# A helical minibinder against UPF0311 protein KKE02_02990

The binder covered a surface of strands, loops and a helix on UPF0311 protein KKE02_02990, from Alphaproteobacteria. All structures and outcomes here were computed predictions of that interface, not measurements.

Target sequence: MTTETTPFLIFECSIGKPVSLGDAGQGARRMIPITGGTFTGEIAGRILGDGADWQFVLPDGTIELSAHYILETEDGARIEVNSDGLRAGAPEVLEALARGESLSPDQYYFRTAMRFRTGAAKYAHLNRQLYVARGARAPAGVRLEVFRVL

Starting binder: SPDEEADAAIEEARRLINKEEYKDAMAVAQKALDKAEKRGDKKNSAKLKMAILYALILEFDPF

The two are predicted to dock like this:
Amino acid sequence: MTTETTPFLIFECSIGKPVSLGDAGQGARRMIPITGGTFTGEIAGRILGDGADWQFVLPDGTIELSAHYILETEDGARIEVNSDGLRAGAPEVLEALARGESLSPDQYYFRTAMRFRTGAAKYAHLNRQLYVARGARAPAGVRLEVFRVL
Amino acid sequence: SPDEEADAAIEEARRLINKEEYKDAMAVAQKALDKAEKRGDKKNSAKLKMAILYALILEFDPF
């Protein structure tokens, strides 16, 4: 099993202030608002500002991510996104990220499994494919490189 | 004991985290870390560093 070598899509997600739900013993639960953004590639458009990433932050600094949001294509179609993944790394790397240092995405592990759903006939092929994404911190939030699983 | 002191600081840091007092949680863990480092306590120093990292991510790092 392989993926494409060139991204199918690139997302630039904007995020809002985290909402904490506390730690009931499984890690700290929080929600990160997804406030907007853009996507480009084989399809282009914008990311709608009504989504969120629901996270657990584990004691070793691992973040479990579960994001749910909507894309709108330039031609007006709507596409639902579900994305589940992990951000993990060595303690020193995670500390540097947390203090705001710029690091290469190769220095940490930020990967998601991504699915799309749409009723738009033009984009119905998205309903029958799986995707993976490589994530990175970006100035406005998060950058995701999305690859079709072959 | 040193182990009990470190564990108590981590427990207090977790209590403060659940109140969204992340900076205070880091401060409690840092105070215990300073003591552990002065006595050469590598095991408890590592545990306390991880507790500080946990609070730091919660305070500053959405991704």

The binder's third helix lay against the target's V57–G61 stretch and P91–R99 helix. Its first helix faced target D23, and its C-terminal tail reached the strands around target I15 and F110. Each trial was compared with the parent sequence, the best design up to that point.

## Trial 1: R14Y+I57Q

Binder R14 formed a salt bridge with target D23, and binder I57 rested against target G61. The swaps were predicted to make binding far worse. No reliable bound arrangement emerged, so the loss could not be traced to either the missing charge or the missing hydrophobic side chain.

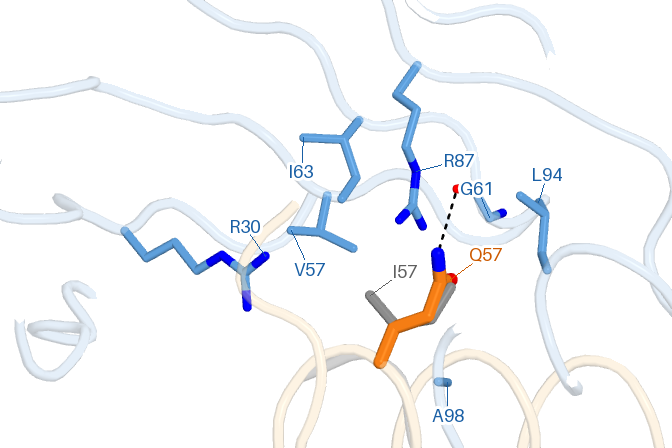
I57Q near target G61 and L94, with the old side chain gray, the new one orange and target residues blue. In every panel, a dashed line is a polar contact in that particular model; only those that persist from model to model count as bonds in the text.

## Trial 2: M50Q

Binder M50 lay against target D60 and P91. Following M50Q, the target was expected to be bound better, and the swap was carried forward. Glutamine touched target P59 and D60, and its amide may have suited this acidic loop better than methionine had.

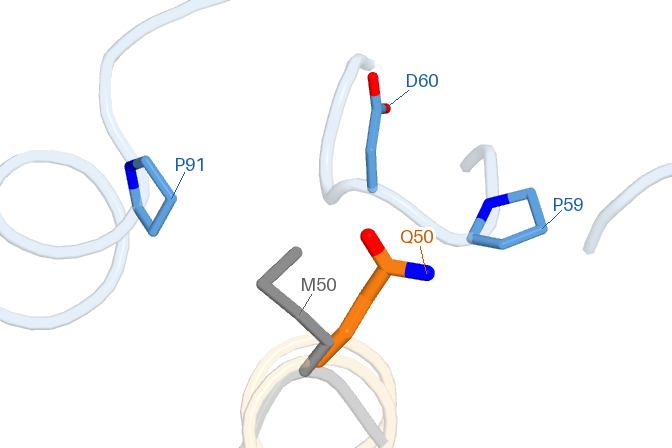
M50Q beside target P59, D60 and P91.

## Trial 3: Q50L

Binder Q50 contacted target P59 and D60. Introduced into the parent sequence, Q50L produced a loss in predicted binding. Leucine returned to methionine's partners, target D60 and P91, suggesting that a purely aliphatic side chain suited this spot less well.

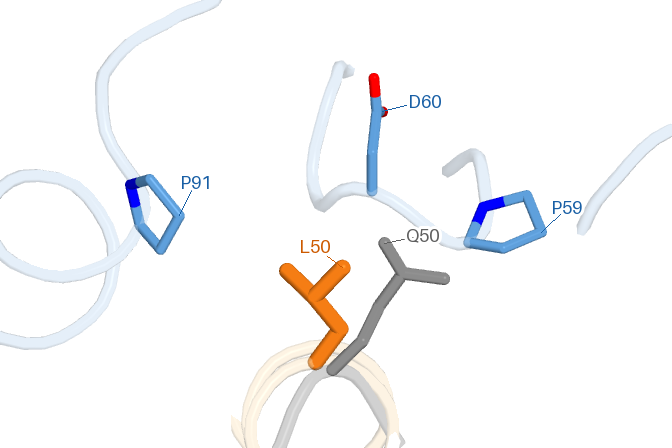
Q50L with target P59, D60 and P91.

## Trial 4: E20S+Y54S

Binder E20 touched target S20. Binder Y54 hydrogen-bonded to target D23 and the backbone of A28 and V57, and covered target V57–P59. The pair made modelled binding worse.

The serine at 20 only grazed the target. The one at 54 bonded to the backbone of target L58 and P59, and binder L53 reached target G61. These contacts probably could not replace the ring's packing, though neither swap was isolated.

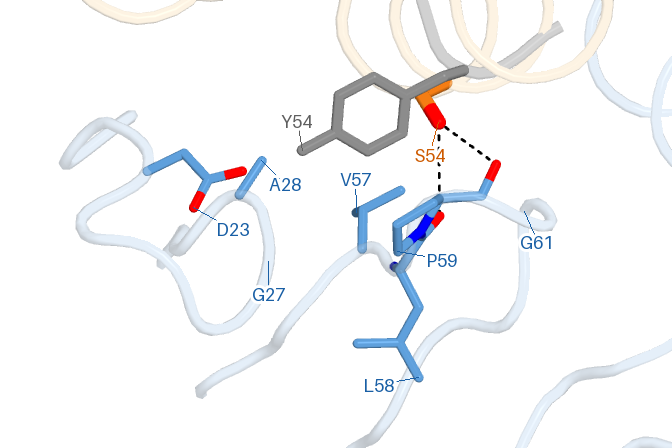
Y54S among target D23, A28 and V57–P59.

## Trial 5: L58F

Binder L58 nestled against target A28 and V57. Following L58F, predicted binding was far worse. The model could not place the binder with confidence, perhaps because a rigid ring did not fit the space leucine had filled.

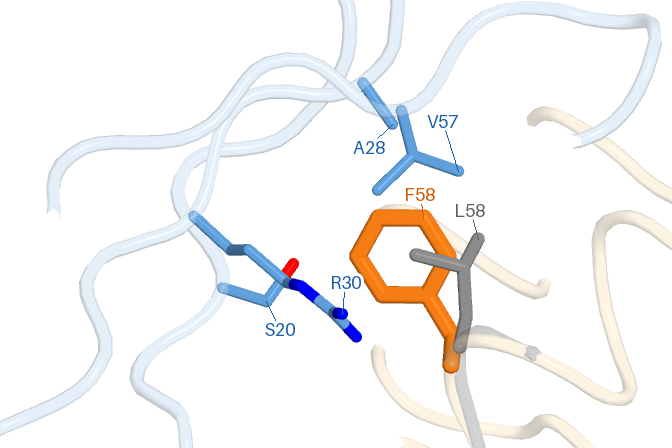
L58F next to target A28 and V57.

## Trial 6: F63Y

Binder F63 sat among target I15, I32, D53, L65, F110 and V142, its backbone bonded to target R87. F63Y produced essentially no change in predicted binding and was not kept. Tyrosine retained these contacts and added a hydrogen bond to target D53, which may only have repaid the cost of taking its hydroxyl out of water.

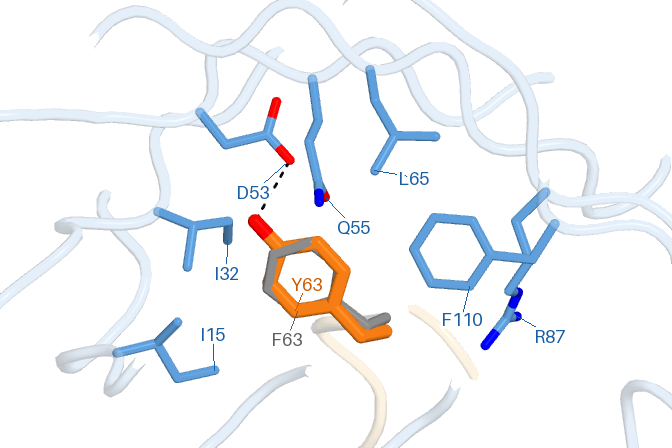
F63Y among target I15, I32, D53, L65 and F110.

## Trial 7: F60K+D61S

Binder F60 barely reached target A98. Binder D61 touched A98, formed salt bridges with target R87 and R137, and bonded through its backbone to target R30. Together the swaps improved predicted binding, and both joined M50Q in the parent sequence.

K60 stayed marginal, while S61 kept the R30 and A98 contacts without the salt bridges. Binder R14 gained target G25 and binder I57 gained target L94, although binder F63 lost target D53. The binder may have seated better overall, but neither swap could be credited alone.

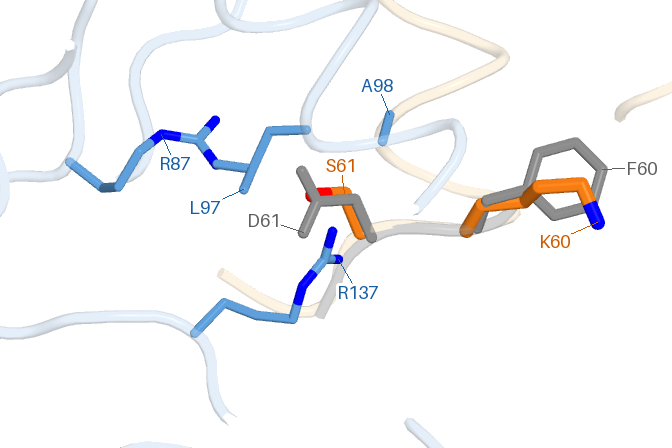
F60K+D61S near target R87, A98 and R137.

## Trial 8: Q50W+K60Y

Binder Q50 rested on target P59 and D60, while binder K60 skimmed target A98. Following these swaps, the target was expected to be bound far worse. W50 shifted to target D60 and P91, Y60 settled on target A98, and binder R14 lost target G25. The added bulk may have disturbed the fit, though the contacts did not explain so large a drop.

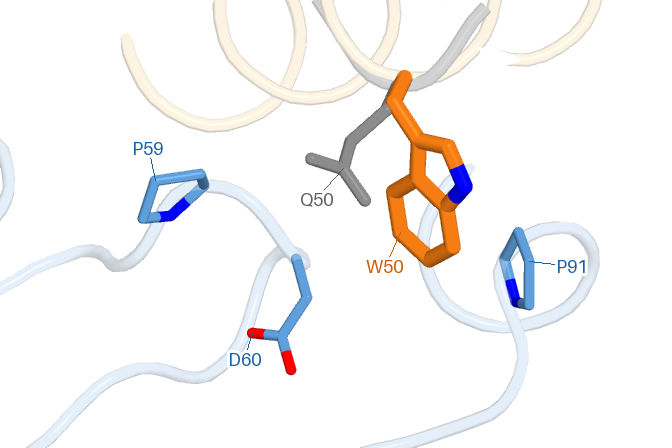
Q50W beside target P59, D60 and P91.

## Trial 9: L53R

Binder L53 lay across target P91, L94 and E95. L53R left computed binding about the same and was not adopted. Arginine kept P91 and E95, but both it and binder I57 lost target L94. A positive charge near target E95 may have offset the reduced packing.

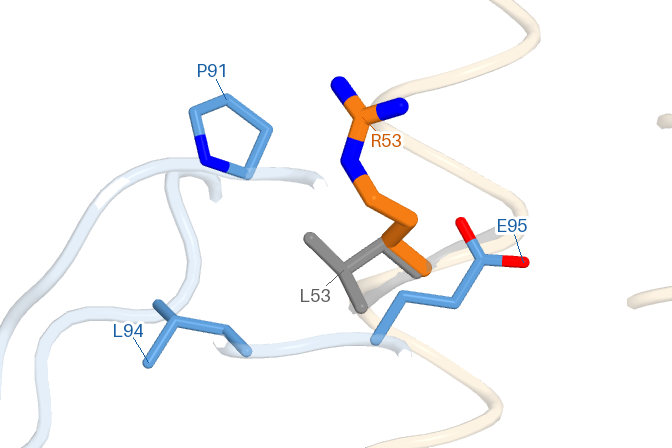
L53R facing target P91, L94 and E95.

## Trial 10: K60D

Binder K60 had only a glancing contact with target A98. K60D was predicted to weaken binding. Aspartate made no lasting contact, and binder I57 lost target L94 while gaining a backbone bond to target R30. The effect was probably indirect, through charge or aspartate's poor fit in helices.

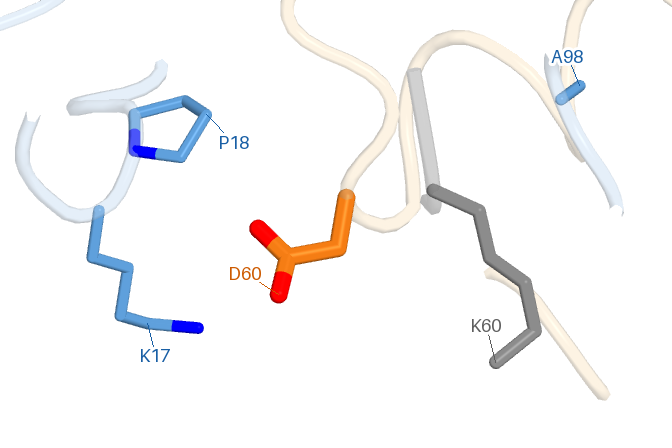
K60D with target K17, P18 and A98.

## Trial 11: Q50Y+F63Y

Binder Q50 touched target P59 and D60, and binder F63 packed against target I15, L65, F110 and V142. With both tyrosines, the target was expected to be bound about as well as by the parent sequence, which was retained.

Y50 lay on target D60 and P91, Y63 added target I32 and a hydrogen bond to target D53, and binder I57 bonded through its backbone to target R30. Since F63Y had been neutral earlier, position 50 seemed to tolerate a ring with a polar tip.

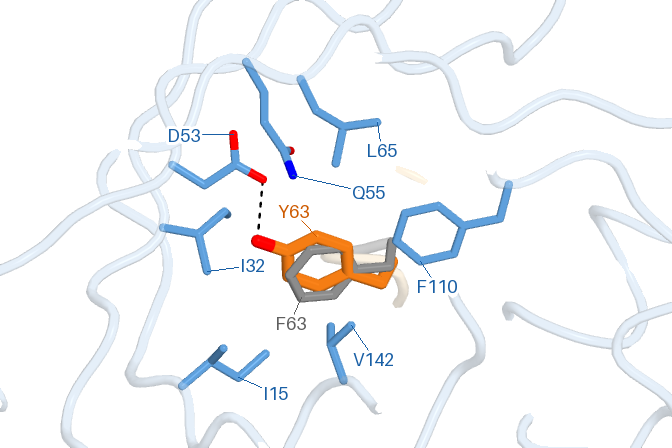
F63Y with target I15, I32, D53, L65, F110 and V142.

## Trial 12: N18H+E20K

Binder N18 touched target G22 and D23 and hydrogen-bonded to the D23 backbone, while binder E20 met target S20. The pair produced a large loss in predicted binding. H18 scarcely reached D23, though K20 still touched S20. Binder R14 lost target D23 and G25, and binder I57 lost target L94, suggesting a loosened hold on the target loop that spread further.

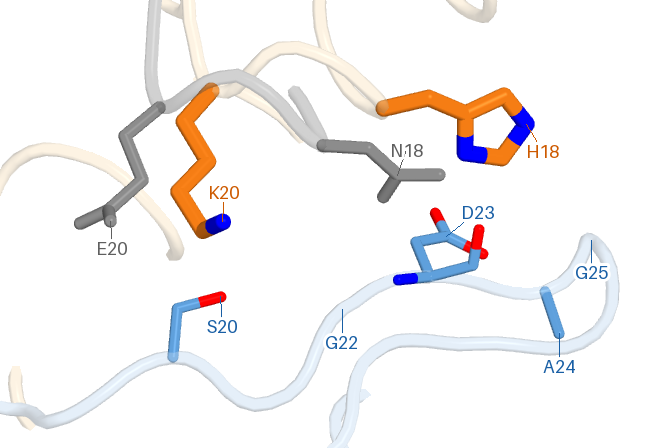
N18H+E20K along target S20 and G22–G25.

## Trial 13: S61G

Binder S61 touched target A98 and bonded through its backbone to target R30. S61G made modelled binding worse. Glycine kept the bond but gave up A98, which binder K60 picked up. Without a side chain here, the tail was probably more flexible and less well packed.

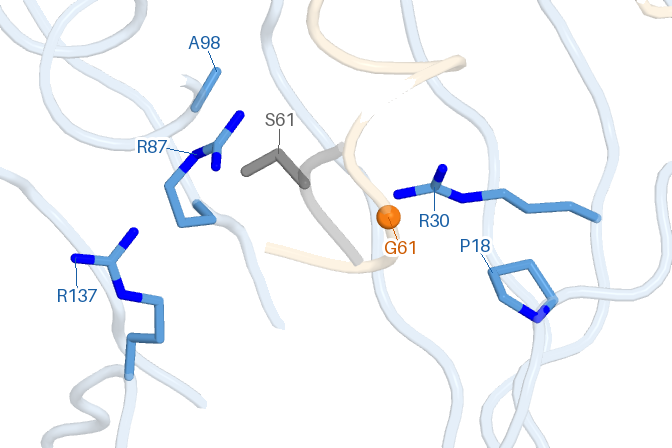
S61G near target R30 and A98.

## Trial 14: E20K

Binder E20 lay against target S20. Following E20K alone, predicted binding was far worse, so this swap could have accounted for the drop in trial 12. Lysine barely met S20, binder R14 lost target G25, and binder I57 lost target L94. The charge reversal may have unsettled the binder's lysine-rich surroundings, but the contacts gave no clear cause.

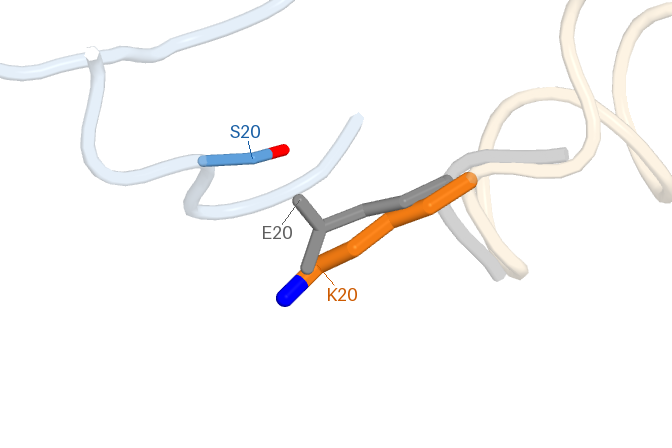
E20K opposite target S20.

## Trial 15: R14N

Binder R14 reached target D23 and G25. R14N produced a loss in computed binding. Asparagine held no stable contact, and binder N18 stopped packing against D23. Arginine's length and positive charge probably both helped it engage this acidic loop.

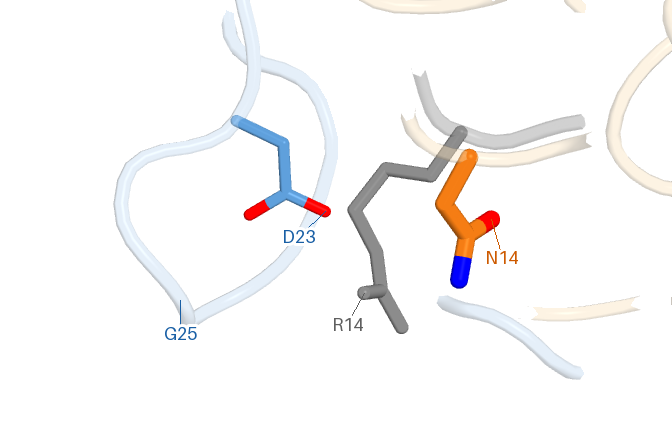
R14N across from target D23 and G25.

## Trial 16: L53D

Binder L53 covered target P91, L94 and E95. L53D was predicted to make binding far worse. Aspartate lost that packing and put a negative charge close to target E95, so repulsion was a likely cause, consistent with the tolerance of arginine. Binder Y54 gained a bond to the target V57 backbone, but binder R14 and I57 lost target G25 and L94, respectively.

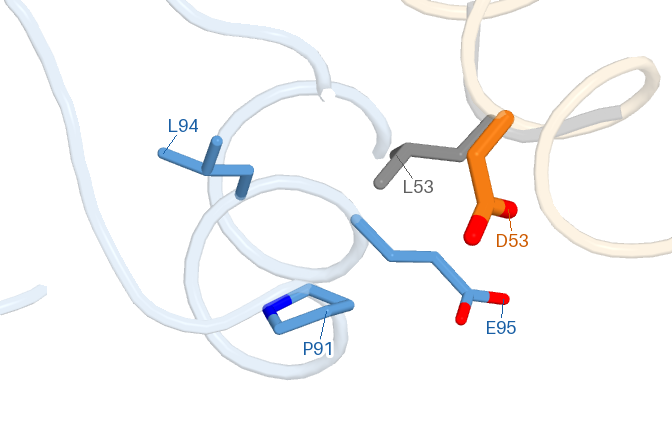
L53D beside target P91, L94 and E95.

## Trial 17: Q50H+S61W

Binder Q50 contacted target P59 and D60, and binder S61 engaged target R30 and A98. With these swaps, the target was expected to be bound far worse. H50 only brushed P59, and W61 moved to target I15, losing the R30 bond. Binder K60 gained target A98, while binder I57 lost target L94. Tryptophan may have displaced the tail, though histidine could also have contributed.

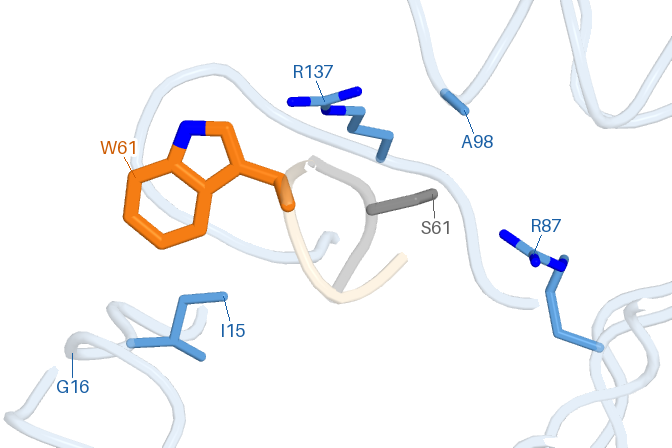
S61W near target I15, R87, A98 and R137.

## Trial 18: R14H+E20H

Binder R14 lay on target D23 and G25, and binder E20 on target S20. The histidines produced a large loss in predicted binding. H14 had no persistent contact, while H20 still touched S20. New hydrogen bonds, from binder Y22 to target S20 and from the binder I57 backbone to target R30, did not compensate. Both swaps may have mattered, since R14N and E20K had each hurt alone.

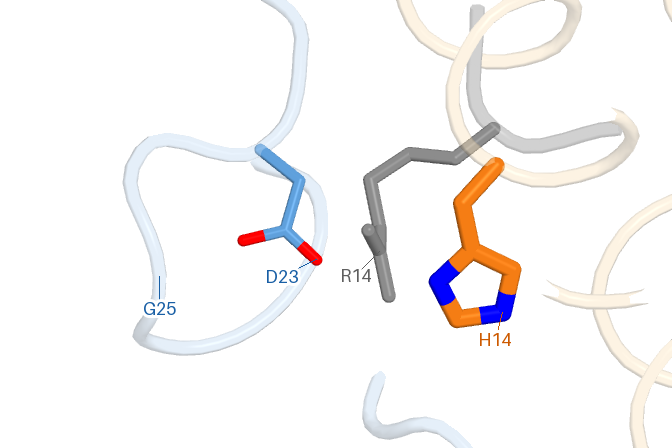
R14H facing target D23 and G25.

## The resulting design and what the target favors

The best design came from trial 7 and carried M50Q+F60K+D61S. It was predicted to bind far better than the starting binder, with a confidently modelled interface.

Final binder: SPDEEADAAIEEARRLINKEEYKDAMAVAQKALDKAEKRGDKKNSAKLKQAILYALILEKSPF

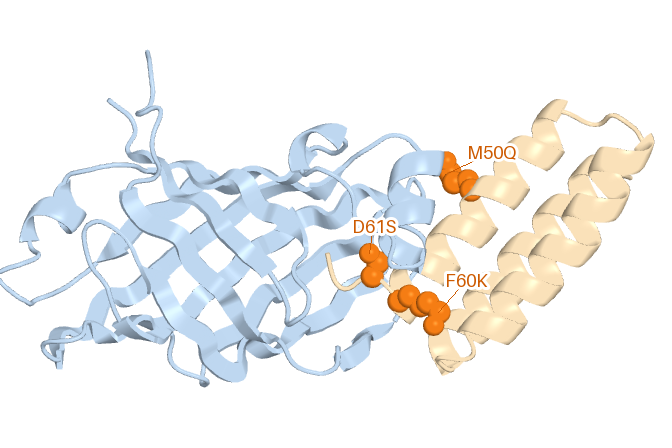
The whole final complex, with the target pale blue, the binder pale orange and the changed side chains as orange spheres.

The predictions favored a largely hydrophobic core on the binder's third helix: Y54 over target V57–P59, I57 against target G61 and L94, L56 on the target helix, and leucine rather than phenylalanine at 58. Y54 and I57 were changed only in pairs and L56 never, so their roles rested mainly on contacts. Binder position 53 accepted leucine or arginine, but not aspartate beside target E95. Glutamine was preferred at binder position 50, where tyrosine appeared tolerable.

In the binder's tail, the predictions favored P62 (never varied) against target I15 and I32, and phenylalanine or tyrosine at 63 in the mostly hydrophobic pocket. Lysine at 60 and serine at 61 worked well together, without salt bridges to target R87 and R137. Aspartate at 60, glycine at 61 and the pair containing tryptophan at 61 were disfavored.

Along target S20–G25, the predictions favored keeping binder R14, N18 and E20, although N18 was never changed alone. The clearest things to avoid there were a short, neutral side chain at 14 and lysine at 20.